Tuning a minibinder against ribosomal protein bS6

The binder covered a face of the target's beta sheet and a neighbouring loop, a surface of hydrophobic side chains bordered by charged ones. The target was small ribosomal subunit protein bS6 from Aerophobetes bacterium. Structures and outcomes alike were computed, with each effect inferred by comparing modelled interfaces rather than measured.

Target sequence: MDTYEVILAFQPELDEEIRKATLEKLESIISDGKGKIEDLNQLGMRKFAYEVKKAKEGFFVLASFQTEPSQISRIREFLNSDEVIVRAMLTKQRIPAKGEKDGQSEQSAVDRTSHQGT

Starting binder, 93 residues: GGVRIDEAAIARVLARIRRERDPRRKRRLYAEVLRLFGFSAAEIAQYSDRQLRALLLLYYGNFHDEPPDPGLRRLLRPFREVMEEIYGSPEIQ

Here is the predicted structure of the unmutated complex.
Amino acid sequence: MDTYEVILAFQPELDEEIRKATLEKLESIISDGKGKIEDLNQLGMRKFAYEVKKAKEGFFVLASFQTEPSQISRIREFLNSDEVIVRAMLTKQRIPAKGEKDGQSEQSAVDRTSHQGT
Amino acid sequence: GGVRIDEAAIARVLARIRRERDPRRKRRLYAEVLRLFGFSAAEIAQYSDRQLRALLLLYYGNFHDEPPDPGLRRLLRPFREVMEEIYGSPEIQ
């Protein structure tokens, strides 16, 4: 079981209920594969740097989840086939996300303590 | 008219990220790239380090898949190198 991250951009005019249903479908696919969503953050509406499929902006959602590597193709297929998702970037974490549930300052604080005398 | 992006500034910051070894300074440089993409200081202050990196990844995808013109293609390589440093793998199957 490995940890993955996905950042999604939904169509800008999408009804909130449809966006929610799409996220629930993603969660269902992950749990059917015996995976688990660890964290999901709706980052909100944001402009793209350049137009993506004729959209100048999208509603951004960031999620992290655990799944078996064998399930990634199925998850990617869903992300690519869903018509309301304008962009999805899926990546594997370099370090297992155990203890990284909230994904905030705790990691930054540790990174700050690097030795400067080197 | 539209959003104006300072590509030279972005390229310079991306190059600095690759040379920076202090994690705290790296975070500031990630934030600087997002500011150059139009994020406000207030928006950046509320994002975690993980969220900042994920936002960079999304913007990288925008440059990678559909570069707007030849001048902006010079950002693709330094942007890719930063993304590879953060995530450690070229891509997910």
């Amino acid at each position: 079981m490995d940890t993955y991250e996905v950042i999604l951009a939904f169509q800008p005019e999408l009804d909130e209920e449809i966006r929610k249903a799409t996220l629930e479908k993603l969660e269902s696919i992950i749990s059917d594969g015996k995976g688990k969503i660890e964290d999901l953050n709706q980052l909100g509406m944001r402009k793209f740097a350049y137009e993506v499929k004729k959209a100048k902006e999208g509603f951004f959602v960031l999620a992290s989840f655990q799944t078996e590597p064998s399930q990634i193709s199925r998850i990617r297929e869903f992300l690519n086939s869903d018509e309301v998702i304008v962009r999805a970037m899926l990546t594997k974490q370099r370090i297992p996300a155990k203890g990284e549930k909230d994904g905030q300052s705790e990691q930054s604080a540790v990174d700050r303590t690097s030795h400067q005398g080197t | 008219g539209g959003v104006r992006i300072d590509e030279a500034a972005i390229a310079r910051v991306l190059a600095r990220i690759r040379r920076e070894r202090d994690p705290r300074r790296k975070r500031r440089l990630y934030a600087e790239v997002l500011r150059l993409f139009g994020f406000s200081a207030a928006e950046i202050a509320q994002y975690s380090d993980r969220q900042l990196r994920a936002l960079l990844l999304l913007y990288y995808g925008n440059f990678h898949d559909e570069p707007p013109d030849p001048g902006l293609r010079r950002l693709l390589r330094p942007f890719r190198e930063v993304m590879e440093e953060i995530y450690g793998s070229p891509e997910i199957q």

Binder helix 4 lay across the sheet, meeting the target's I7, L43, F60 and L62, and reached the target loop from F48 to Y50. Each step mutated the best design so far and was compared with it.

The first step made R50F in helix 4, and the variant was predicted to bind less strongly. Arginine had formed salt bridges with the target's E5 and D39 and rested on its L62. Phenylalanine gave no reliable pose, perhaps because a rigid ring fitted poorly beside these acidic residues.

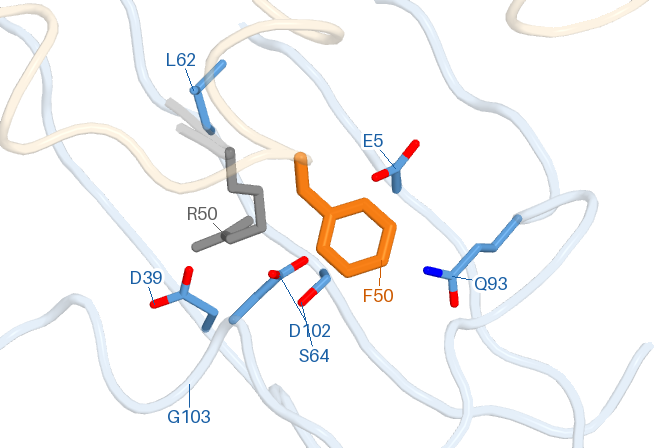
R50F near target E5, D39 and L62, with the old side chain gray, the new one orange and target residues blue. Throughout, dashed lines are the polar contacts of just the one model drawn; the discussion ignores those that don't recur across predictions.

Next came P23N in helix 2, and the variant was expected to bind the target far worse. The proline had no stable target contact, and the variant could not be placed with confidence. Contacts did not explain this, though proline may have helped shape the binder's own fold.

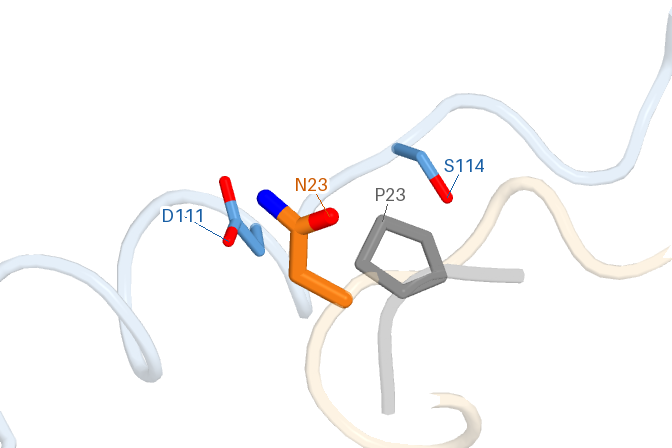
P23N laid onto the earlier design's pose, with target D111 and S114.

The loop mutations F39Y and P90F together left predicted affinity essentially unchanged. Tyrosine leaned on the target's R46 just as phenylalanine had, and F90 reached the target's T91, which proline had not. The pose moved and added hydrogen bonds elsewhere, without evident benefit. Neither mutation was kept.

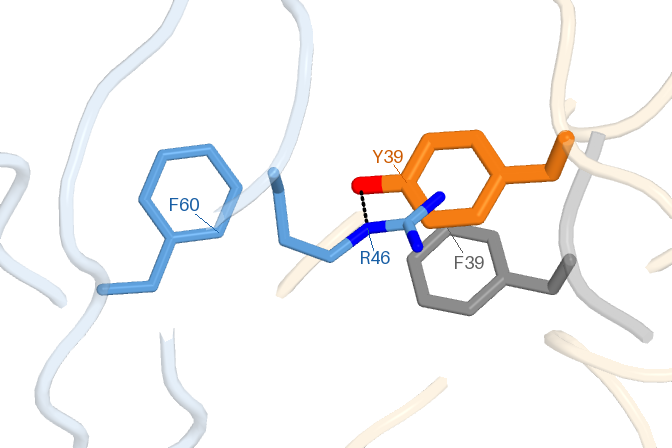
F39Y with target R46 and F60.

With L58F in helix 4 and P90F again, the variant was predicted to bind more strongly, becoming the best design so far. Leucine had touched the target's I7, F60 and R87; in a shifted pose, the larger ring also reached its A9 and F48. F90 made no lasting contact. Fuller hydrophobic packing at position 58 was a plausible cause, though L58F was never tested alone.

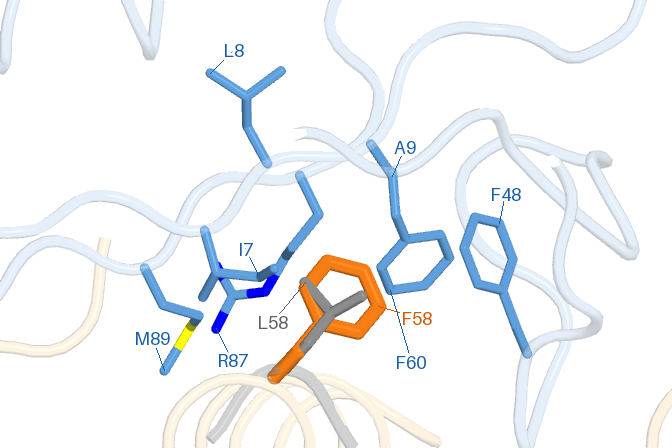
L58F among target I7, A9, F48, F60 and R87.

After E66M, in the loop following helix 4, the design was expected to bind the target far better, and the mutation was kept. Both side chains lay against the target's Y50, and the pose adjusted so that binder N62 also packed there. Removing a negative charge beside that ring and the target's E51 may have helped.

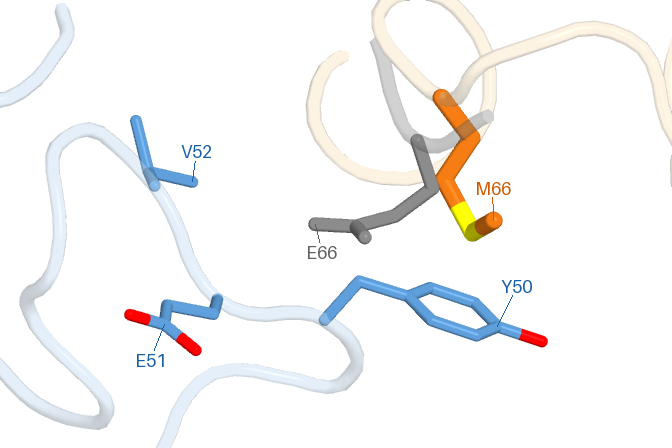
E66M beside target Y50, E51 and V52.

Predicted affinity after R50L in helix 4 was about the same, so arginine stayed. Leucine lost the salt bridge to the target's E5 and only grazed its E5 and L62. However, the pose shifted and binder R53 took over the bridge, suggesting that a neighbour could supply the charge.

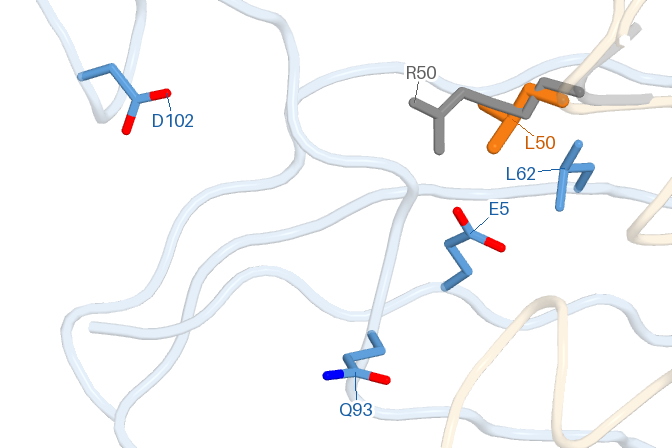
R50L with target E5 and L62.

The loop variant M66Q was computed to bind more strongly and became the best design so far. Glutamine rested on the target's Y50 as methionine had, while a change in pose brought binder I5 against the target's A49. Since both residues outdid glutamate, being uncharged seemed to matter more here than being hydrophobic.

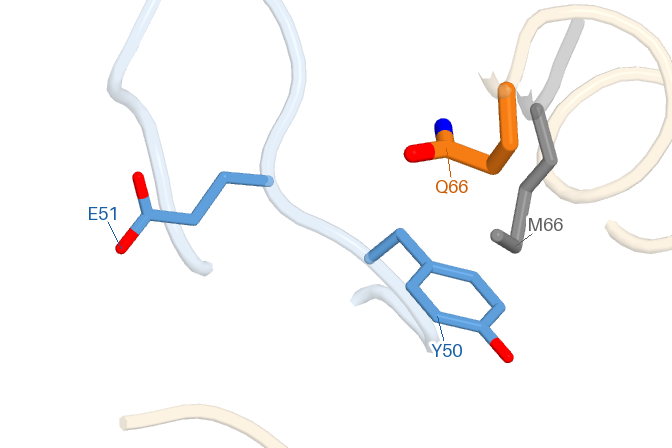
M66Q beside target Y50 and E51.

With Q51E in helix 4, the design was predicted to bind the target worse. Glutamate retained glutamine's packing on the target's L43 and L62 and formed a hydrogen bond to its N41. That bond may not have repaid the cost of partly burying a charge against leucines.

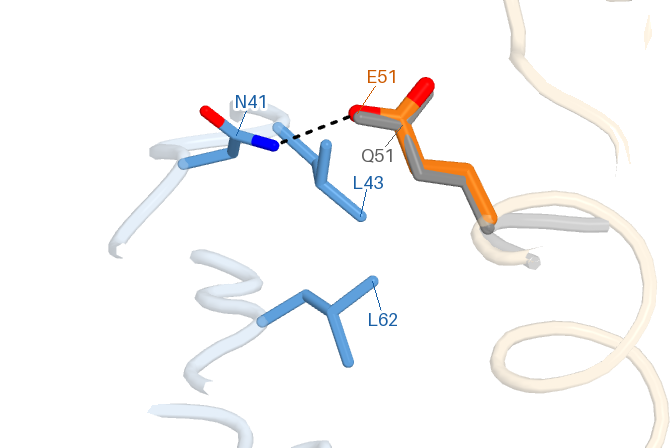
Q51E with target N41, L43 and L62.

Pairing Q51E with R18K in helix 1 greatly reduced predicted affinity. E51 of the binder made the same contacts as in the previous step, and neither residue at position 18 steadily touched the target. Yet the pose moved, breaking hydrogen bonds from binder E7 and N62 to the target's loop at A49 and Y50. R18K may have added to the loss indirectly.

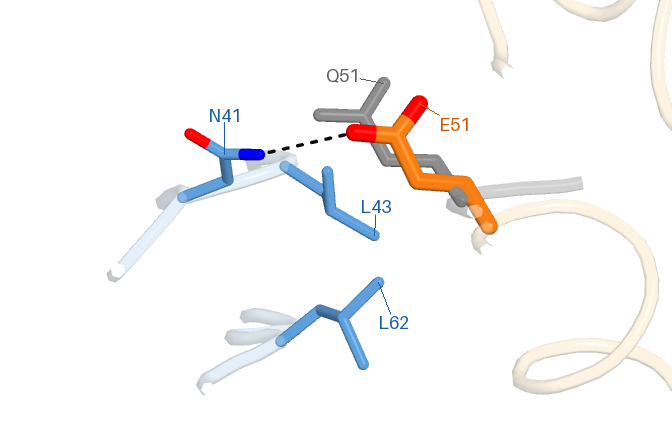
Q51E in the double mutant, with target N41, L43 and L62.

The variant combining G1N at the N terminus with Y87R in helix 5 was expected to bind far less strongly. Position 1 lost a faint contact with the target's K56, and arginine abandoned the tyrosine's packing on the target's T91. Binder Q51 and A54 also lost sheet contacts as the pose shifted. The effects of the two mutations could not be separated.

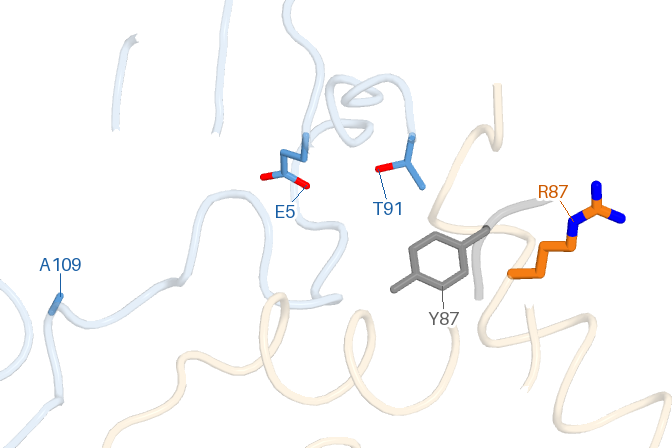
Y87R with target E5, T91 and A109.

With F39A in a loop and Y59M in helix 4, modelled binding to the target was far worse. F39 had covered the target's R46, while Y59 had hydrogen-bonded to the backbone of its K47 and packed on its F48 and A49. Neither replacement held a contact, and the shifted binder lost other links to that loop. Either ring, or both, may have been an anchor.

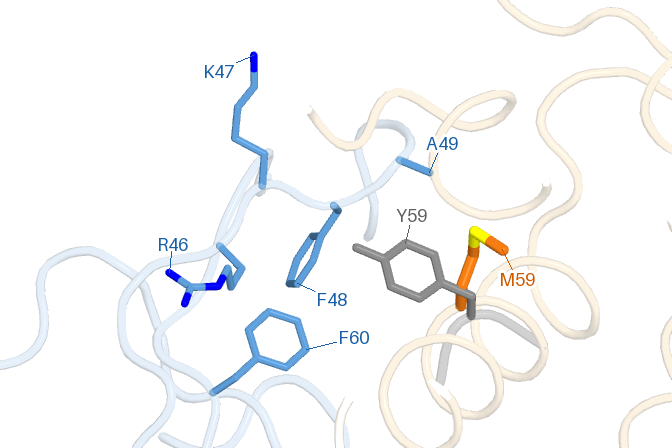
Y59M with target R46, K47, F48, A49 and F60.

Predicted affinity after S89D and E91D, in the binder's C-terminal tail, was roughly unchanged, and both were dropped. The original residues had only brushed the target's tail, around A109 and V110. D89 found no steady partner and D91 just skimmed the target's R76 and L90, so little seemed to be at stake.

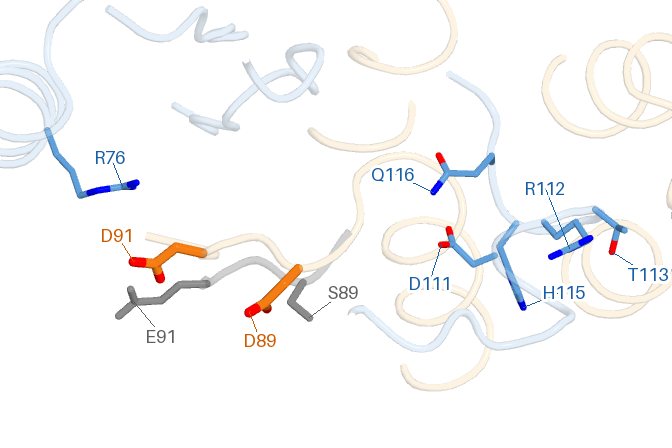
S89D and E91D with target R76, D111 and R112.

The variant carrying F58H and Y59T, both in helix 4, was predicted to bind far less strongly. Histidine kept the phenylalanine's neighbours, though its polar ring may have suited them less. Threonine lost all the tyrosine's contacts, and the pose changed. This echoed the step containing Y59M, implicating the tyrosine without isolating it.

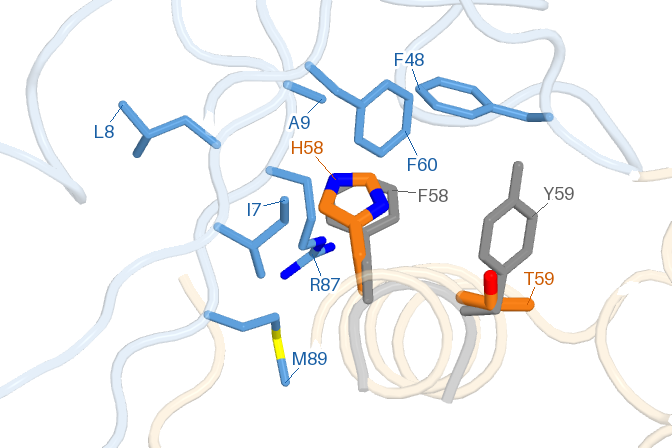
F58H and Y59T with target I7, A9, F48, F60 and R87.

With G2L near the N terminus and F63I in helix 4, the design was expected to bind the target better, and both were kept. Glycine had scarcely reached the target's K56, whereas leucine lay against its F48, A49, Y50, E51 and K56. In the new pose, binder V3 made a backbone hydrogen bond with the target's F48. Isoleucine retained phenylalanine's contact with the target's Y50 but not A49. Better coverage of the loop may explain the pair's gain.

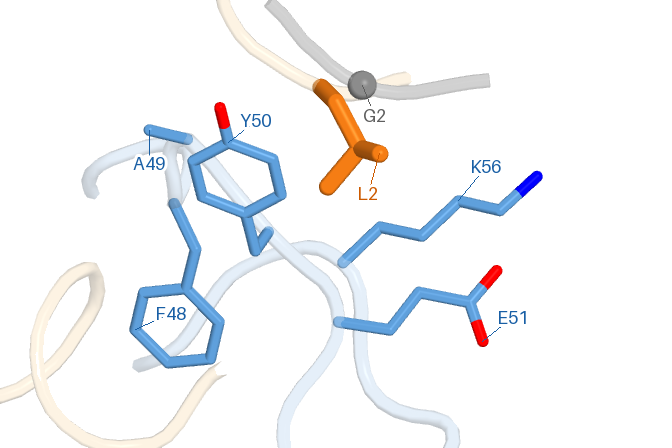
G2L against target F48, A49, Y50, E51 and K56.

L72R in helix 5 left predicted affinity about level and was not adopted. Leucine's packing on the target's Y50 gave way to a hydrogen bond from arginine, apparently an even trade.

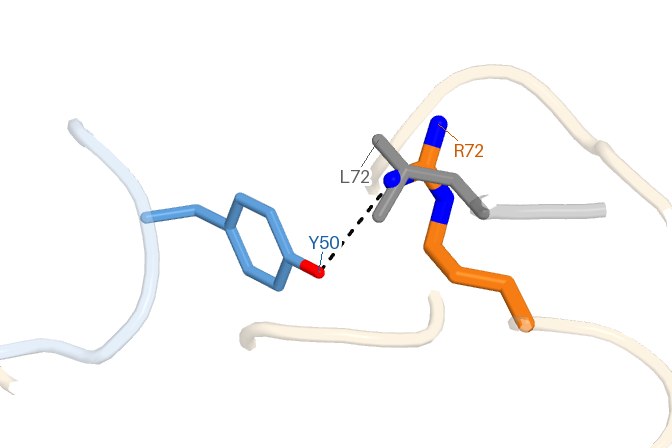
L72R with target Y50.

The L55I variant, in helix 4, was computed to bind about as strongly, and leucine stayed. Isoleucine still touched the target's L43 but no longer its F60, suggesting some tolerance in hydrophobic shape here.

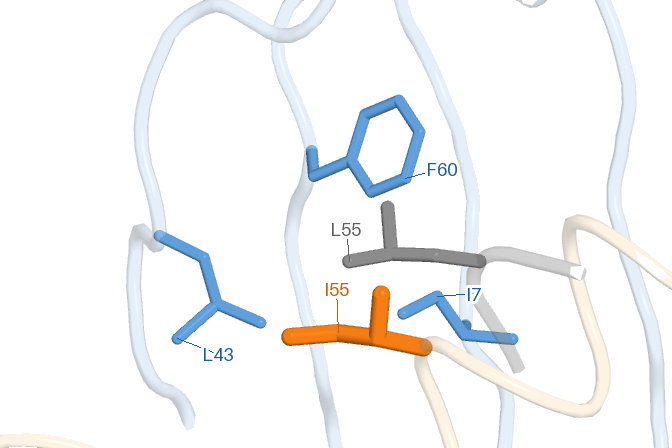
L55I with target I7, L43 and F60.

The best design overall carried G2L, L58F, F63I, E66Q and P90F. It was predicted to bind far more strongly than the start, with a confidently modelled interface.

Final binder: GLVRIDEAAIARVLARIRRERDPRRKRRLYAEVLRLFGFSAAEIAQYSDRQLRALLLFYYGNIHDQPPDPGLRRLLRPFREVMEEIYGSFEIQ

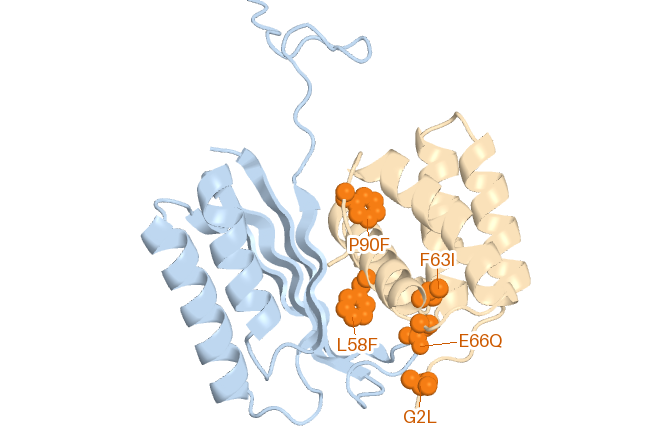
The whole final complex, with the target pale blue, the binder pale orange and side chains that differ from the start as orange spheres.

On the target's sheet, the predictions favored hydrophobic packing from helix 4: phenylalanine at binder position 58 among the target's I7, A9, F48 and F60, and leucine or isoleucine at 55. At the target's F48 to Y50 loop, they favored tyrosine at binder position 59, leucine at 2 together with isoleucine at 63, and an uncharged residue at 66, with glutamine the best tried. Around the rim, the best model paired binder R50, E43 and D65 with the target's E5, R46 and R87, respectively.

The predictions argued against glutamate at binder positions 51 and 66, phenylalanine at 50, and asparagine in place of P23. They also favored keeping the binder's rings at 39, 58, 59 and 87, although these were changed only in paired mutations.